# Shaping a nanobody interface on a Pseudomonas PepSY domain

A lone tryptophan marks the site considered here on a PepSY domain-containing protein from Pseudomonas. It shares the surface with a helix bearing valines and lysines and a strand that mixes hydrophobic and acidic residues.

Target sequence: MIEVKDAVKVAKAAANDFLGQEMALNDLMLEEVELDPDNNTWAITLGFNVPNPNKLQRIGAALSGEIFSRKYKTFIIDAQTGEFRSMKIREI

Starting nanobody (VHH): QVQLQESGGGLVQPGGSLRLSCSASGSLSGLDIVGWYRQALGKQRELVANILGDDFTDYIDSVKGRFTISRDNAKNMVYLQMNSLKPEDTAVYFCNARVLRIPRSYTREDYWGQGTQVTVSS

Co-folded model of the target and the binder:
Amino acid sequence: MIEVKDAVKVAKAAANDFLGQEMALNDLMLEEVELDPDNNTWAITLGFNVPNPNKLQRIGAALSGEIFSRKYKTFIIDAQTGEFRSMKIREI
Amino acid sequence: QVQLQESGGGLVQPGGSLRLSCSASGSLSGLDIVGWYRQALGKQRELVANILGDDFTDYIDSVKGRFTISRDNAKNMVYLQMNSLKPEDTAVYFCNARVLRIPRSYTREDYWGQGTQVTVSS
């Protein structure tokens, strides 16, 4: 069984491969880990910032809120082989 | 149930250093993620650094190379060493623990400290 730190590395690589070509993944951080012993998988949740398009257009209005919003994705990693299996899509 | 208490905040000049401490009362496991968040005036709270187990660390880009998170499980303590401090680091810093009670799809519990103020100004 692979260690959780190895599963996180696989998840970060998958995030870059599947998401990083279409968007900048700013502040890509580990958010959650879970081991599913019944399916022998790591569930690794990563968070990252993306530009908030409505707030970027309001620079002159000077909102004190964020110009980025934070998104989360969960990556399912085989706990025996370290193989990336799937990415769960978070709905709005 | 986990209770968290921060200490080590204060006023410091730019370029200075502070070490924040987070004392946990209660059991933490190697799958619990302990971290530091900060909230500057008028901004949302943001994750700064976290540690999984006793040796896997992660940082936001703006603090890499300057901040170091570490964990002493024997003392039930988590630390944030902050070096080369900048005015932009001024914020209330919160310790957080994300505790997994069941290793299946059960949602985690969040525990927060009260916060410690860090002010970086000349």
């Amino acid at each position: 069984m692979i260690e959780v730190k190895d599963a996180v590395k696989v998840a970060k690589a998958a995030a870059n491969d599947f998401l990083g070509q279409e968007m900048a993944l700013n502040d890509l951080m580990l958010e959650e880990v879970e081991l599913d012993p019944d399916n022998n998988t790591w569930a690794i949740t990563l968070g990252f910032n993306v530009p908030n398009p409505n707030k970027l257009q309001r620079i002159g209005a000077a909102l004190s809120g964020e110009i980025f919003s934070r998104k989360y994705k969960t990556f399912i990693i085989d706990a025996q082989t370290g193989e990336f299996r799937s990415m769960k899509i978070r709905e709005i | 149930q986990v209770q968290l208490q921060e200490s080590g905040g204060g006023l410091v000049q730019p370029g200075g250093s502070l070490r924040l401490s987070c004392s946990a009362s209660g059991s933490l496991s190697g799958l619990d993620i302990v971290g530091w968040y900060r909230q500057a005036l008028g901004k949302q709270r943001e994750l700064v650094a976290n540690i999984l187990g006793d040796d896997f660390t992660d940082y936001i880009d703006s603090v890499k190379g300057r901040f170091t998170i570490s964990r002493d499980n024997a003392k039930n303590m988590v630390y944030l060493q902050m070096n080369s401090l900048k005015p932009e680091d001024t914020a209330v810093y919160f310790c957080n623990a994300r505790v997994l009670r069941i290793p299946r799809s059960y949602t985690r519990e969040d525990y927060w400290g009260q916060g410690t103020q860090v002010t970086v100004s000349s």

Every structure is predicted, and every binding outcome is computed from those structures rather than measured. Numbering is sequential along each chain and follows no antibody scheme. Each step makes replacements in the running best, initially the starting nanobody, and these are carried forward only where stated. Target residues are identified as such; all others belong to the binder.

## Step 1. R98F and R108L

Predicted affinity for the R98F/R108L variant goes down sharply. These CDR3 arginines form salt bridges with the target strand, Arg98 with its Glu31 and Arg108 with its Glu32. Hydrophobic side chains cannot pair with those charges, which may explain why the variant has no reliable placement.

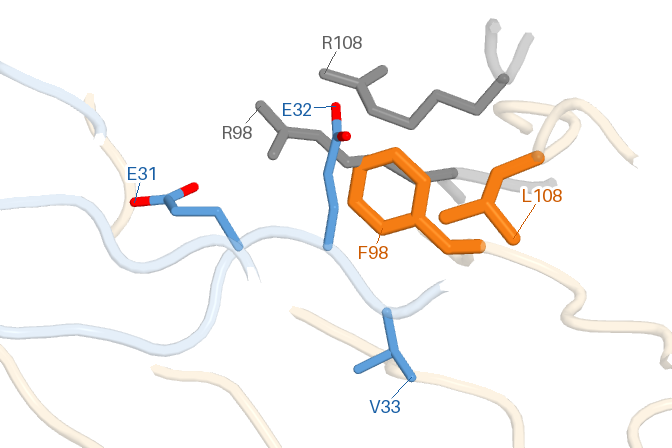
R108L and R98F beside target Glu31, Glu32 and Val33, with old side chains gray, new ones orange and target residues blue. The close-ups each come from a single predicted structure, whose polar contacts are dashed; the text goes by what most predictions agree on, which may be fewer bonds.

## Step 2. Y59W and R98G

The computed outcome for Y59W with R98G, compared with the running best, is a loss. Tyr59 in CDR2 only grazes target Met29, whereas Arg98 engages both the charge and the backbone of target Glu31. Glycine has no side chain to do either, a plausible cost, although the new binding geometry is uncertain.

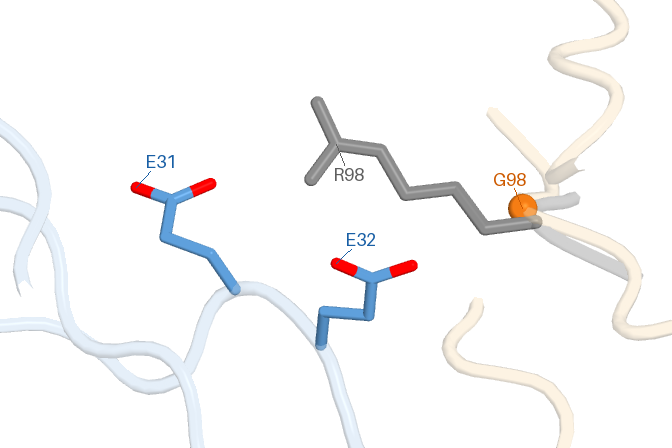
R98G near target Glu31 and Glu32.

## Step 3. D58Y, R98K, R104E and S105R

For D58Y, R98K, R104E and S105R, the model expects binding to fall steeply. Asp58 in CDR2 pairs with target Lys12 and hydrogen-bonds to the backbone of target Leu30, while Arg104 and Ser105 in CDR3 make little or no contact. Tyrosine forfeits the salt bridge, and Lys98 keeps arginine's charge without its reach, but no dependable complex shows which matters.

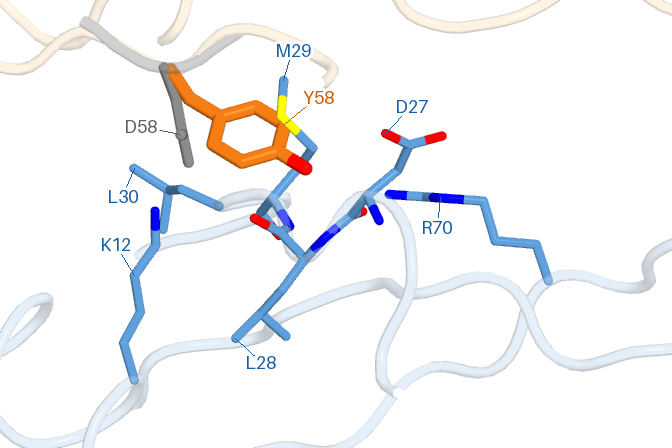
D58Y, overlaid on the earlier pose, with target Lys12, Met29 and Leu30.

## Step 4. L31V, L52T, R98A and S105D

Carrying L31V, L52T, R98A and S105D, the nanobody is predicted to bind much more weakly than the running best. Leu31 in CDR1 rests against target Trp42, and Leu52 in CDR2 against target Val4 and Leu30. Shortening both probably thins the hydrophobic contact, while alanine removes the Arg98 salt bridge. The variant cannot be placed with confidence.

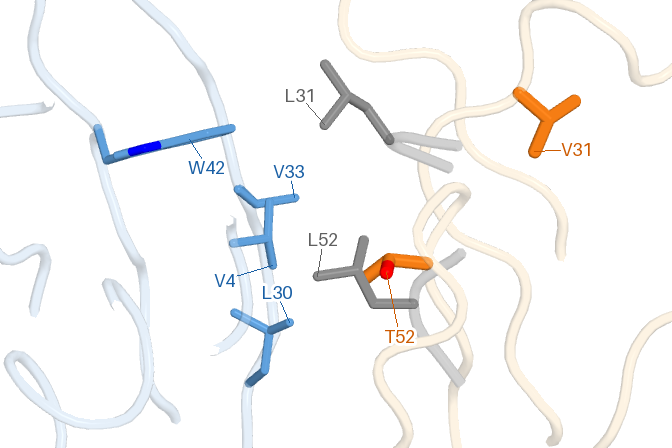
L52T and L31V with target Val4, Leu30, Val33 and Trp42.

## Step 5. N50G and R98T

Predicted affinity for the N50G/R98T variant drops a long way. Asn50 in CDR2 and Arg98 hydrogen-bond to the target backbone at Leu30 and Glu31, respectively. Glycine and threonine are presumably too short to reach that strand, and no clear binding mode emerges.

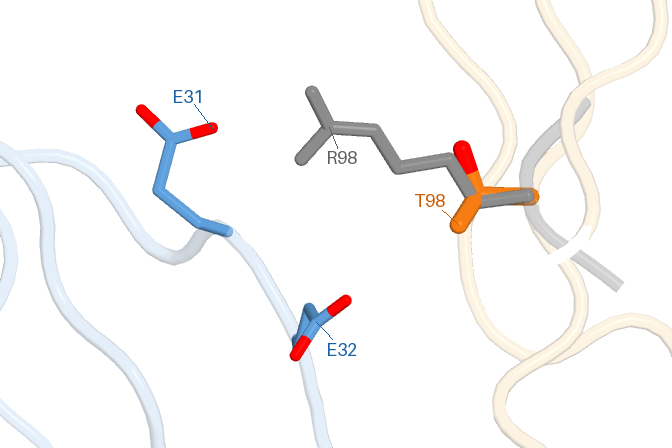
R98T, overlaid on the earlier pose, near target Glu31 and Glu32.

## Step 6. D58F and P103V

Against the running best, the modelled outcome for D58F with P103V is a gain. Phe58 gives up aspartate's polar bonds to lie between helix and strand, against target Val8, Lys12, Met29 and Leu30. In CDR3, Pro103 has no lasting contact, but Val103 meets target Glu34 and Asp36 and forms a backbone hydrogen bond with target Leu35.

Unlike proline, valine has a backbone NH, which may help the loop pair with the strand. Consistent with this, Arg101 gains a backbone bond to target Val33 and a salt bridge to target Glu32, although Leu31 leaves target Trp42 and Arg98 loses its salt bridge. Either replacement could drive the gain, and both are carried forward.

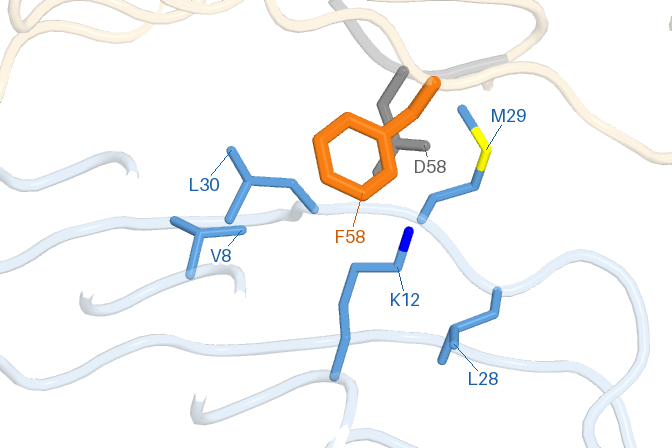
D58F among target Val8, Lys12, Met29 and Leu30.

## Step 7. N50G and E109R

For N50G with E109R, the model expects binding to fall markedly. Glu109 in CDR3 lies near target Glu32, so reversing its charge should in principle ease repulsion. Glycine, however, removes the Asn50 hydrogen bond to target Leu30 and may loosen CDR2. Without a trustworthy structure, the cause stays open.

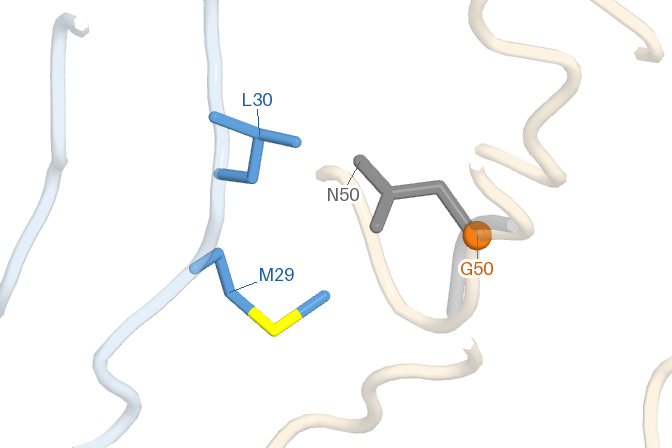
N50G beside target Met29 and Leu30.

## Step 8. F56Y and R101P

With F56Y and R101P, the nanobody is expected to be a far weaker binder than the running best. Tyr56 in CDR2 keeps phenylalanine's contacts with target Lys5, Val8 and Lys9. Pro101, by contrast, loses arginine's salt bridges to target Glu32 and Glu34 and its backbone bonds to target Val33 and Leu35. Lacking both charge and a backbone NH, proline is the likelier cause.

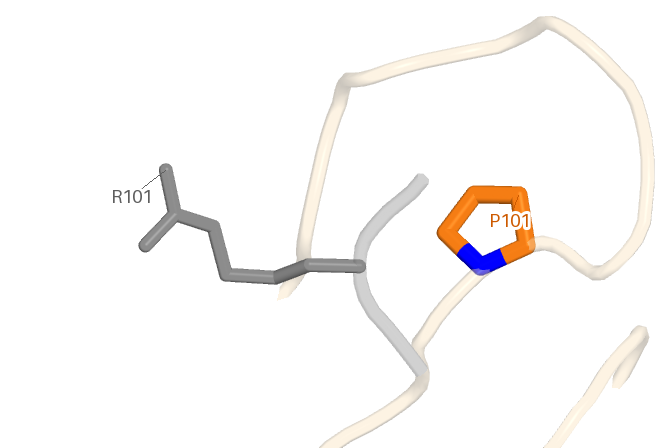
R101P, with the old binder overlaid on the new pose and no target residue close enough to draw.

## Step 9. L52T and F58L

Predicted affinity for the L52T/F58L variant goes down heavily. Leu52 and Phe58 together cover the hydrophobic patch around target Val4, Val8 and Leu30. A polar threonine and a smaller leucine probably cover it less well, though the variant's position is unresolved.

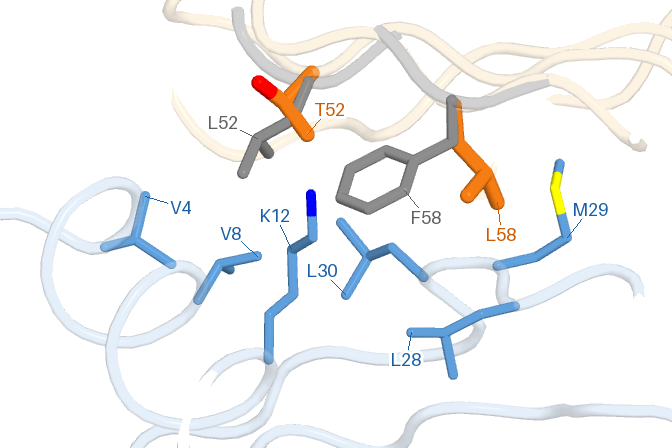
F58L and L52T, overlaid on the earlier pose, with target Val4, Val8, Lys12 and Leu30.

## Step 10. I33V, N50F, F56Y and F58W

The computed result for I33V, N50F, F56Y and F58W, relative to the running best, is a large loss. Ile33 in CDR1, Asn50 and Phe58 all converge on target Leu30, while Phe56 lies along the helix. Larger rings at 50 and 58 may crowd this junction, but the prediction offers no firm arrangement to confirm it.

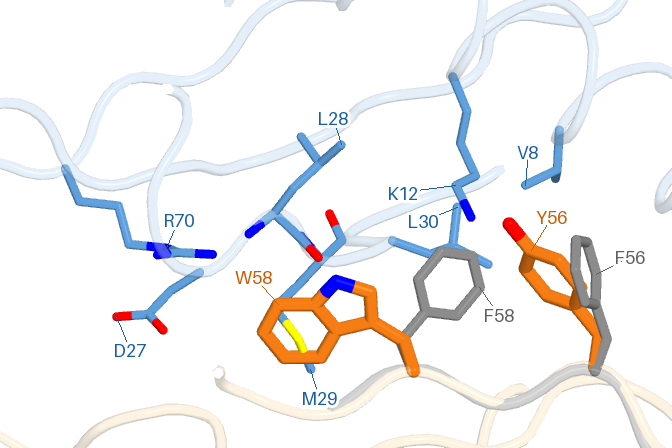
F58W and F56Y, overlaid on the earlier pose, with target Val8, Lys12, Met29 and Leu30.

## Step 11. L52D and Y59R

For L52D with Y59R, the model expects much weaker binding. Aspartate puts a charge where Leu52 meets target Val4 and Leu30, and burying an unpaired charge is usually costly. Arg59 replaces only a glancing contact with target Met29, but with the complex poorly defined it cannot be excluded.

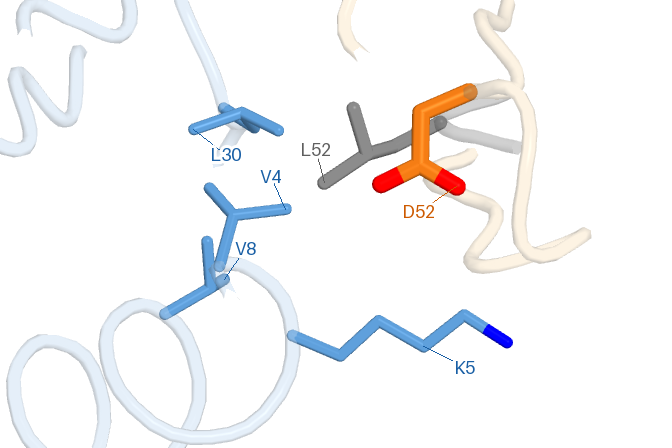
L52D, overlaid on the earlier pose, with target Val4, Lys5, Val8 and Leu30.

## Step 12. L52F, F58Y, R98D and R101K

Carrying L52F, F58Y, R98D and R101K, the binder is predicted to be far weaker than the running best. Positions 52 and 58 gain bulk over the hydrophobic patch, Asp98 brings negative charge toward target Glu31 and Glu32, and lysine may not reproduce the Arg101 salt bridges. Any of these could contribute, and no convincing complex forms.

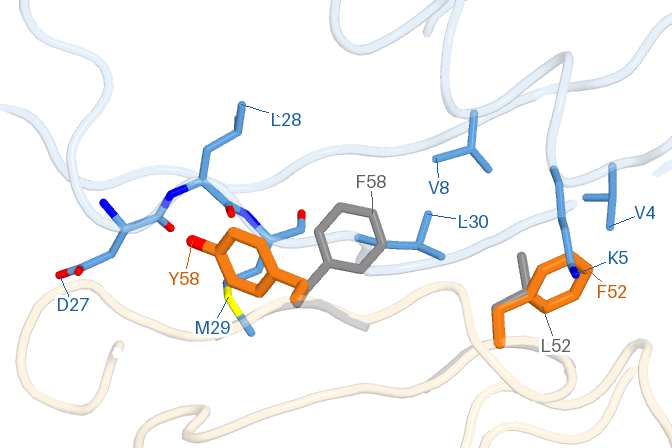
F58Y and L52F, overlaid on the earlier pose, with target Val4, Val8, Met29 and Leu30.

## Step 13. D55S, F56V, V99L and L100I

Predicted affinity for the D55S/F56V/V99L/L100I variant goes up. In CDR2, Ser55 surrenders a salt bridge to target Lys5, and Val56 retains only that lysine from phenylalanine's helix contacts. In CDR3, position 99 still has no stable partner, while Ile100 keeps target Val33 and exchanges target Glu34 for Val4.

Leu52 now also reaches target Val8, and Phe58 reaches target Leu46. This suggests closer seating on the hydrophobic surface, though no single replacement can be credited. All four enter the running best.

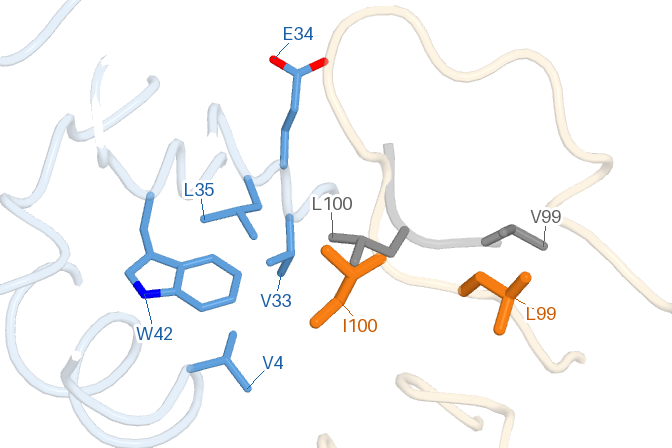
L100I and V99L with target Val4, Val33, Glu34 and Trp42.

## Step 14. L52V and Y106P

The modelled outcome for L52V with Y106P, set against the running best, is a gain. Val52 keeps target Val4 and Val8 but trades target Leu30 for Lys5. Further helix contacts appear: Asp32 touches target Val4, Asp54 pairs with target Lys5, and the Thr57 backbone bonds to target Lys12. Meanwhile Asn50 loses its bond to target Leu30, and framework Ile60 leaves target Asp27.

The shorter valine may let the helix approach, while Pro106, which like tyrosine makes no persistent contact, may stiffen CDR3. Both are kept.

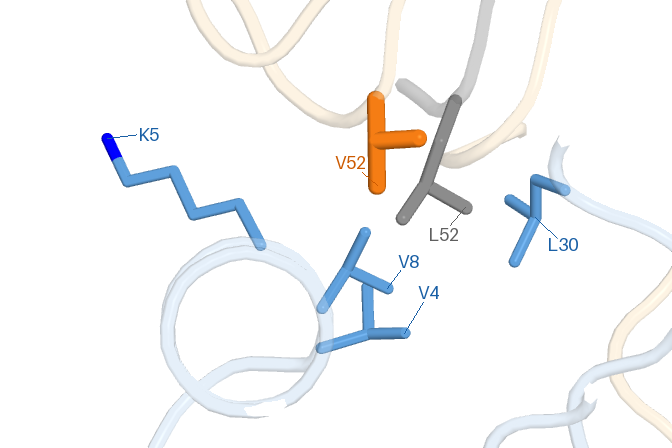
L52V with target Val4, Lys5, Val8 and Leu30.

## Step 15. D32V and V103E

For D32V with V103E, the model expects binding to fall sharply. Val32 in CDR1 touches target Val4 as aspartate does. Glu103 preserves the backbone bond to target Leu35 and the contacts with target Glu34 and Asp36, but places its charge close to the latter. Repulsion from this acidic stretch is the most plausible explanation.

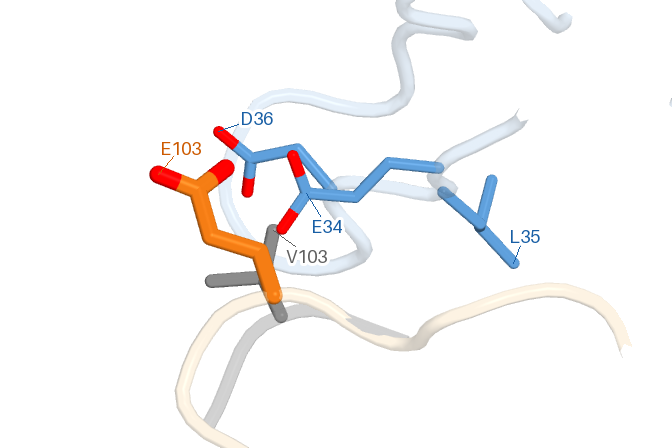
V103E beside target Glu34, Leu35 and Asp36.

## Step 16. V52L and Y59E

With V52L and Y59E, the nanobody is expected to bind far less well than the running best. Val52 sits against the helix, and Tyr59 merely brushes target Leu28 and Met29; the variant has no settled orientation. Since earlier designs accommodate Leu52, suspicion falls partly on Glu59, but the contacts do not explain so large a loss.

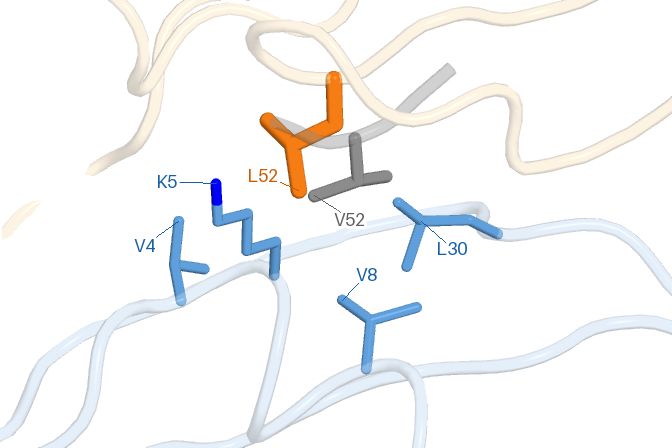
V52L with target Val4, Lys5, Val8 and Leu30.

## Step 17. F58E, I100L, V103P and P106Y

Predicted affinity for the F58E/I100L/V103P/P106Y variant goes down steeply. Glu58 restores aspartate-like polar bonds to target Lys12 and Leu30 but abandons target Val8 and Leu46. Leu100 loses target Val4, Pro103 loses the backbone bond to target Leu35, and Tyr106 stays unengaged. The recovered salt bridge apparently cannot offset these losses.

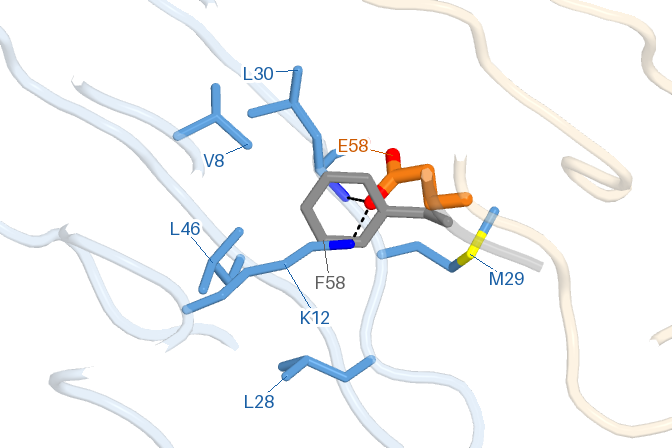
F58E among target Val8, Lys12, Leu30 and Leu46.

## Step 18. Y59M and R104K

Compared with the running best, the computed outcome for Y59M with R104K is a heavy loss. Arg104 by now forms a salt bridge with Asp38 in a target loop, which the shorter lysine may struggle to keep. Tyr59 hardly meets the target but could support CDR2. The variant's structure is too uncertain to test either idea.

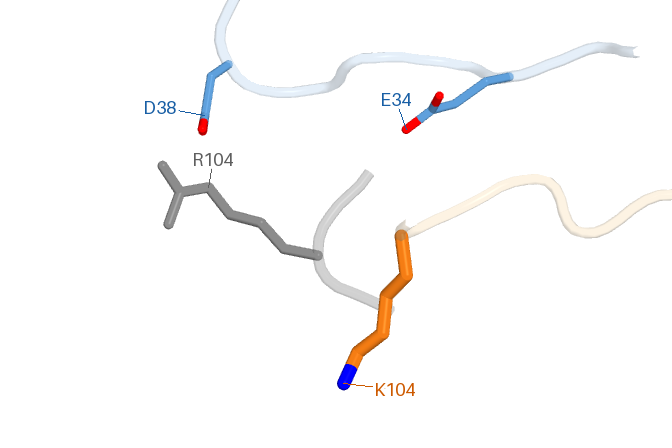
R104K near target Glu34 and Asp38.

## Step 19. V56M and R98Y

For V56M with R98Y, the model expects binding to fall greatly. The nanobody adopts a different pose: position 56 moves from target Lys5 and Lys9 to target Val33, while position 98 leaves the backbone of target Glu31 for those lysines. The rearrangement suggests that one or both original residues help set the orientation.

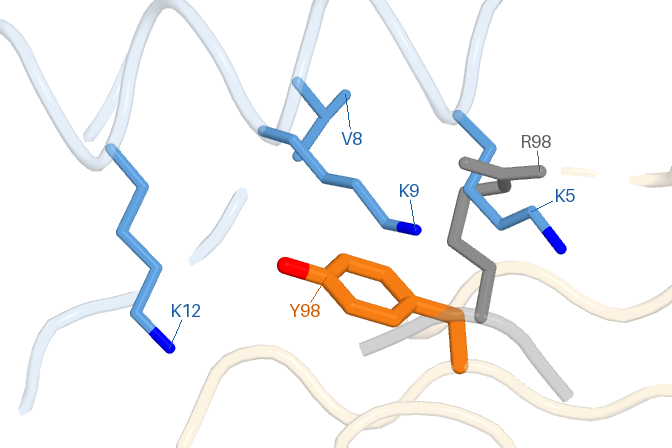
R98Y, with the old binder overlaid on the new pose, near target Lys5, Val8, Lys9 and Lys12.

## What the target wants from a binder

The best design overall comes from step 14 and combines L52V, D55S, F56V, D58F, V99L, L100I, P103V and Y106P. Its interface is confidently modelled, and its predicted binding is far better than that of the starting nanobody.

Final sequence: QVQLQESGGGLVQPGGSLRLSCSASGSLSGLDIVGWYRQALGKQRELVANIVGDSVTFYIDSVKGRFTISRDNAKNMVYLQMNSLKPEDTAVYFCNARLIRIVRSPTREDYWGQGTQVTVSS

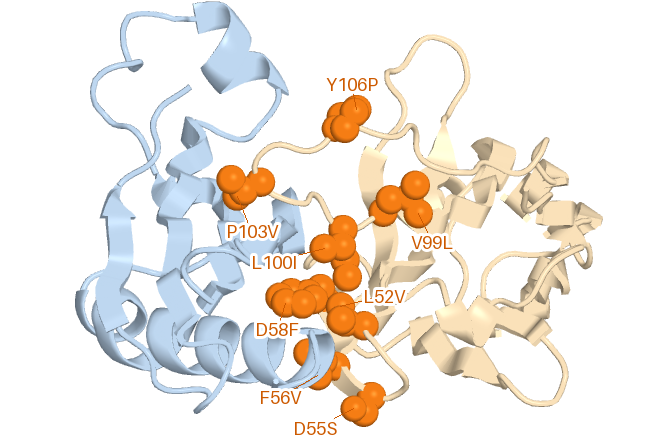
The final complex, with the target pale blue, the binder pale orange and side chains that differ from the start as orange spheres.

The predictions favor closely fitted hydrophobic side chains where the target's helix meets its strand: phenylalanine at 58, a compact aliphatic residue at 52, and isoleucine at 100, which reaches target Val4, Val33 and Trp42. Around them, Val56 and Asp54 meet the helix lysines, Ile33 covers target Leu30, and framework Leu47 and Ile60 flank target Met29.

Along the acidic strand and the loop beyond, they favor backbone pairing through Arg101 and Val103, with arginines at 98, 101 and 104 engaging target Glu31, Glu32 and Asp38, respectively.

They disfavor proline at 101 or 103, negative charge facing the acidic strand, polar or aromatic residues at 52, and replacement of Phe58, Arg98 or even the lightly engaged Tyr59. Because every step changes several residues at once, each of these preferences remains an inference from combinations.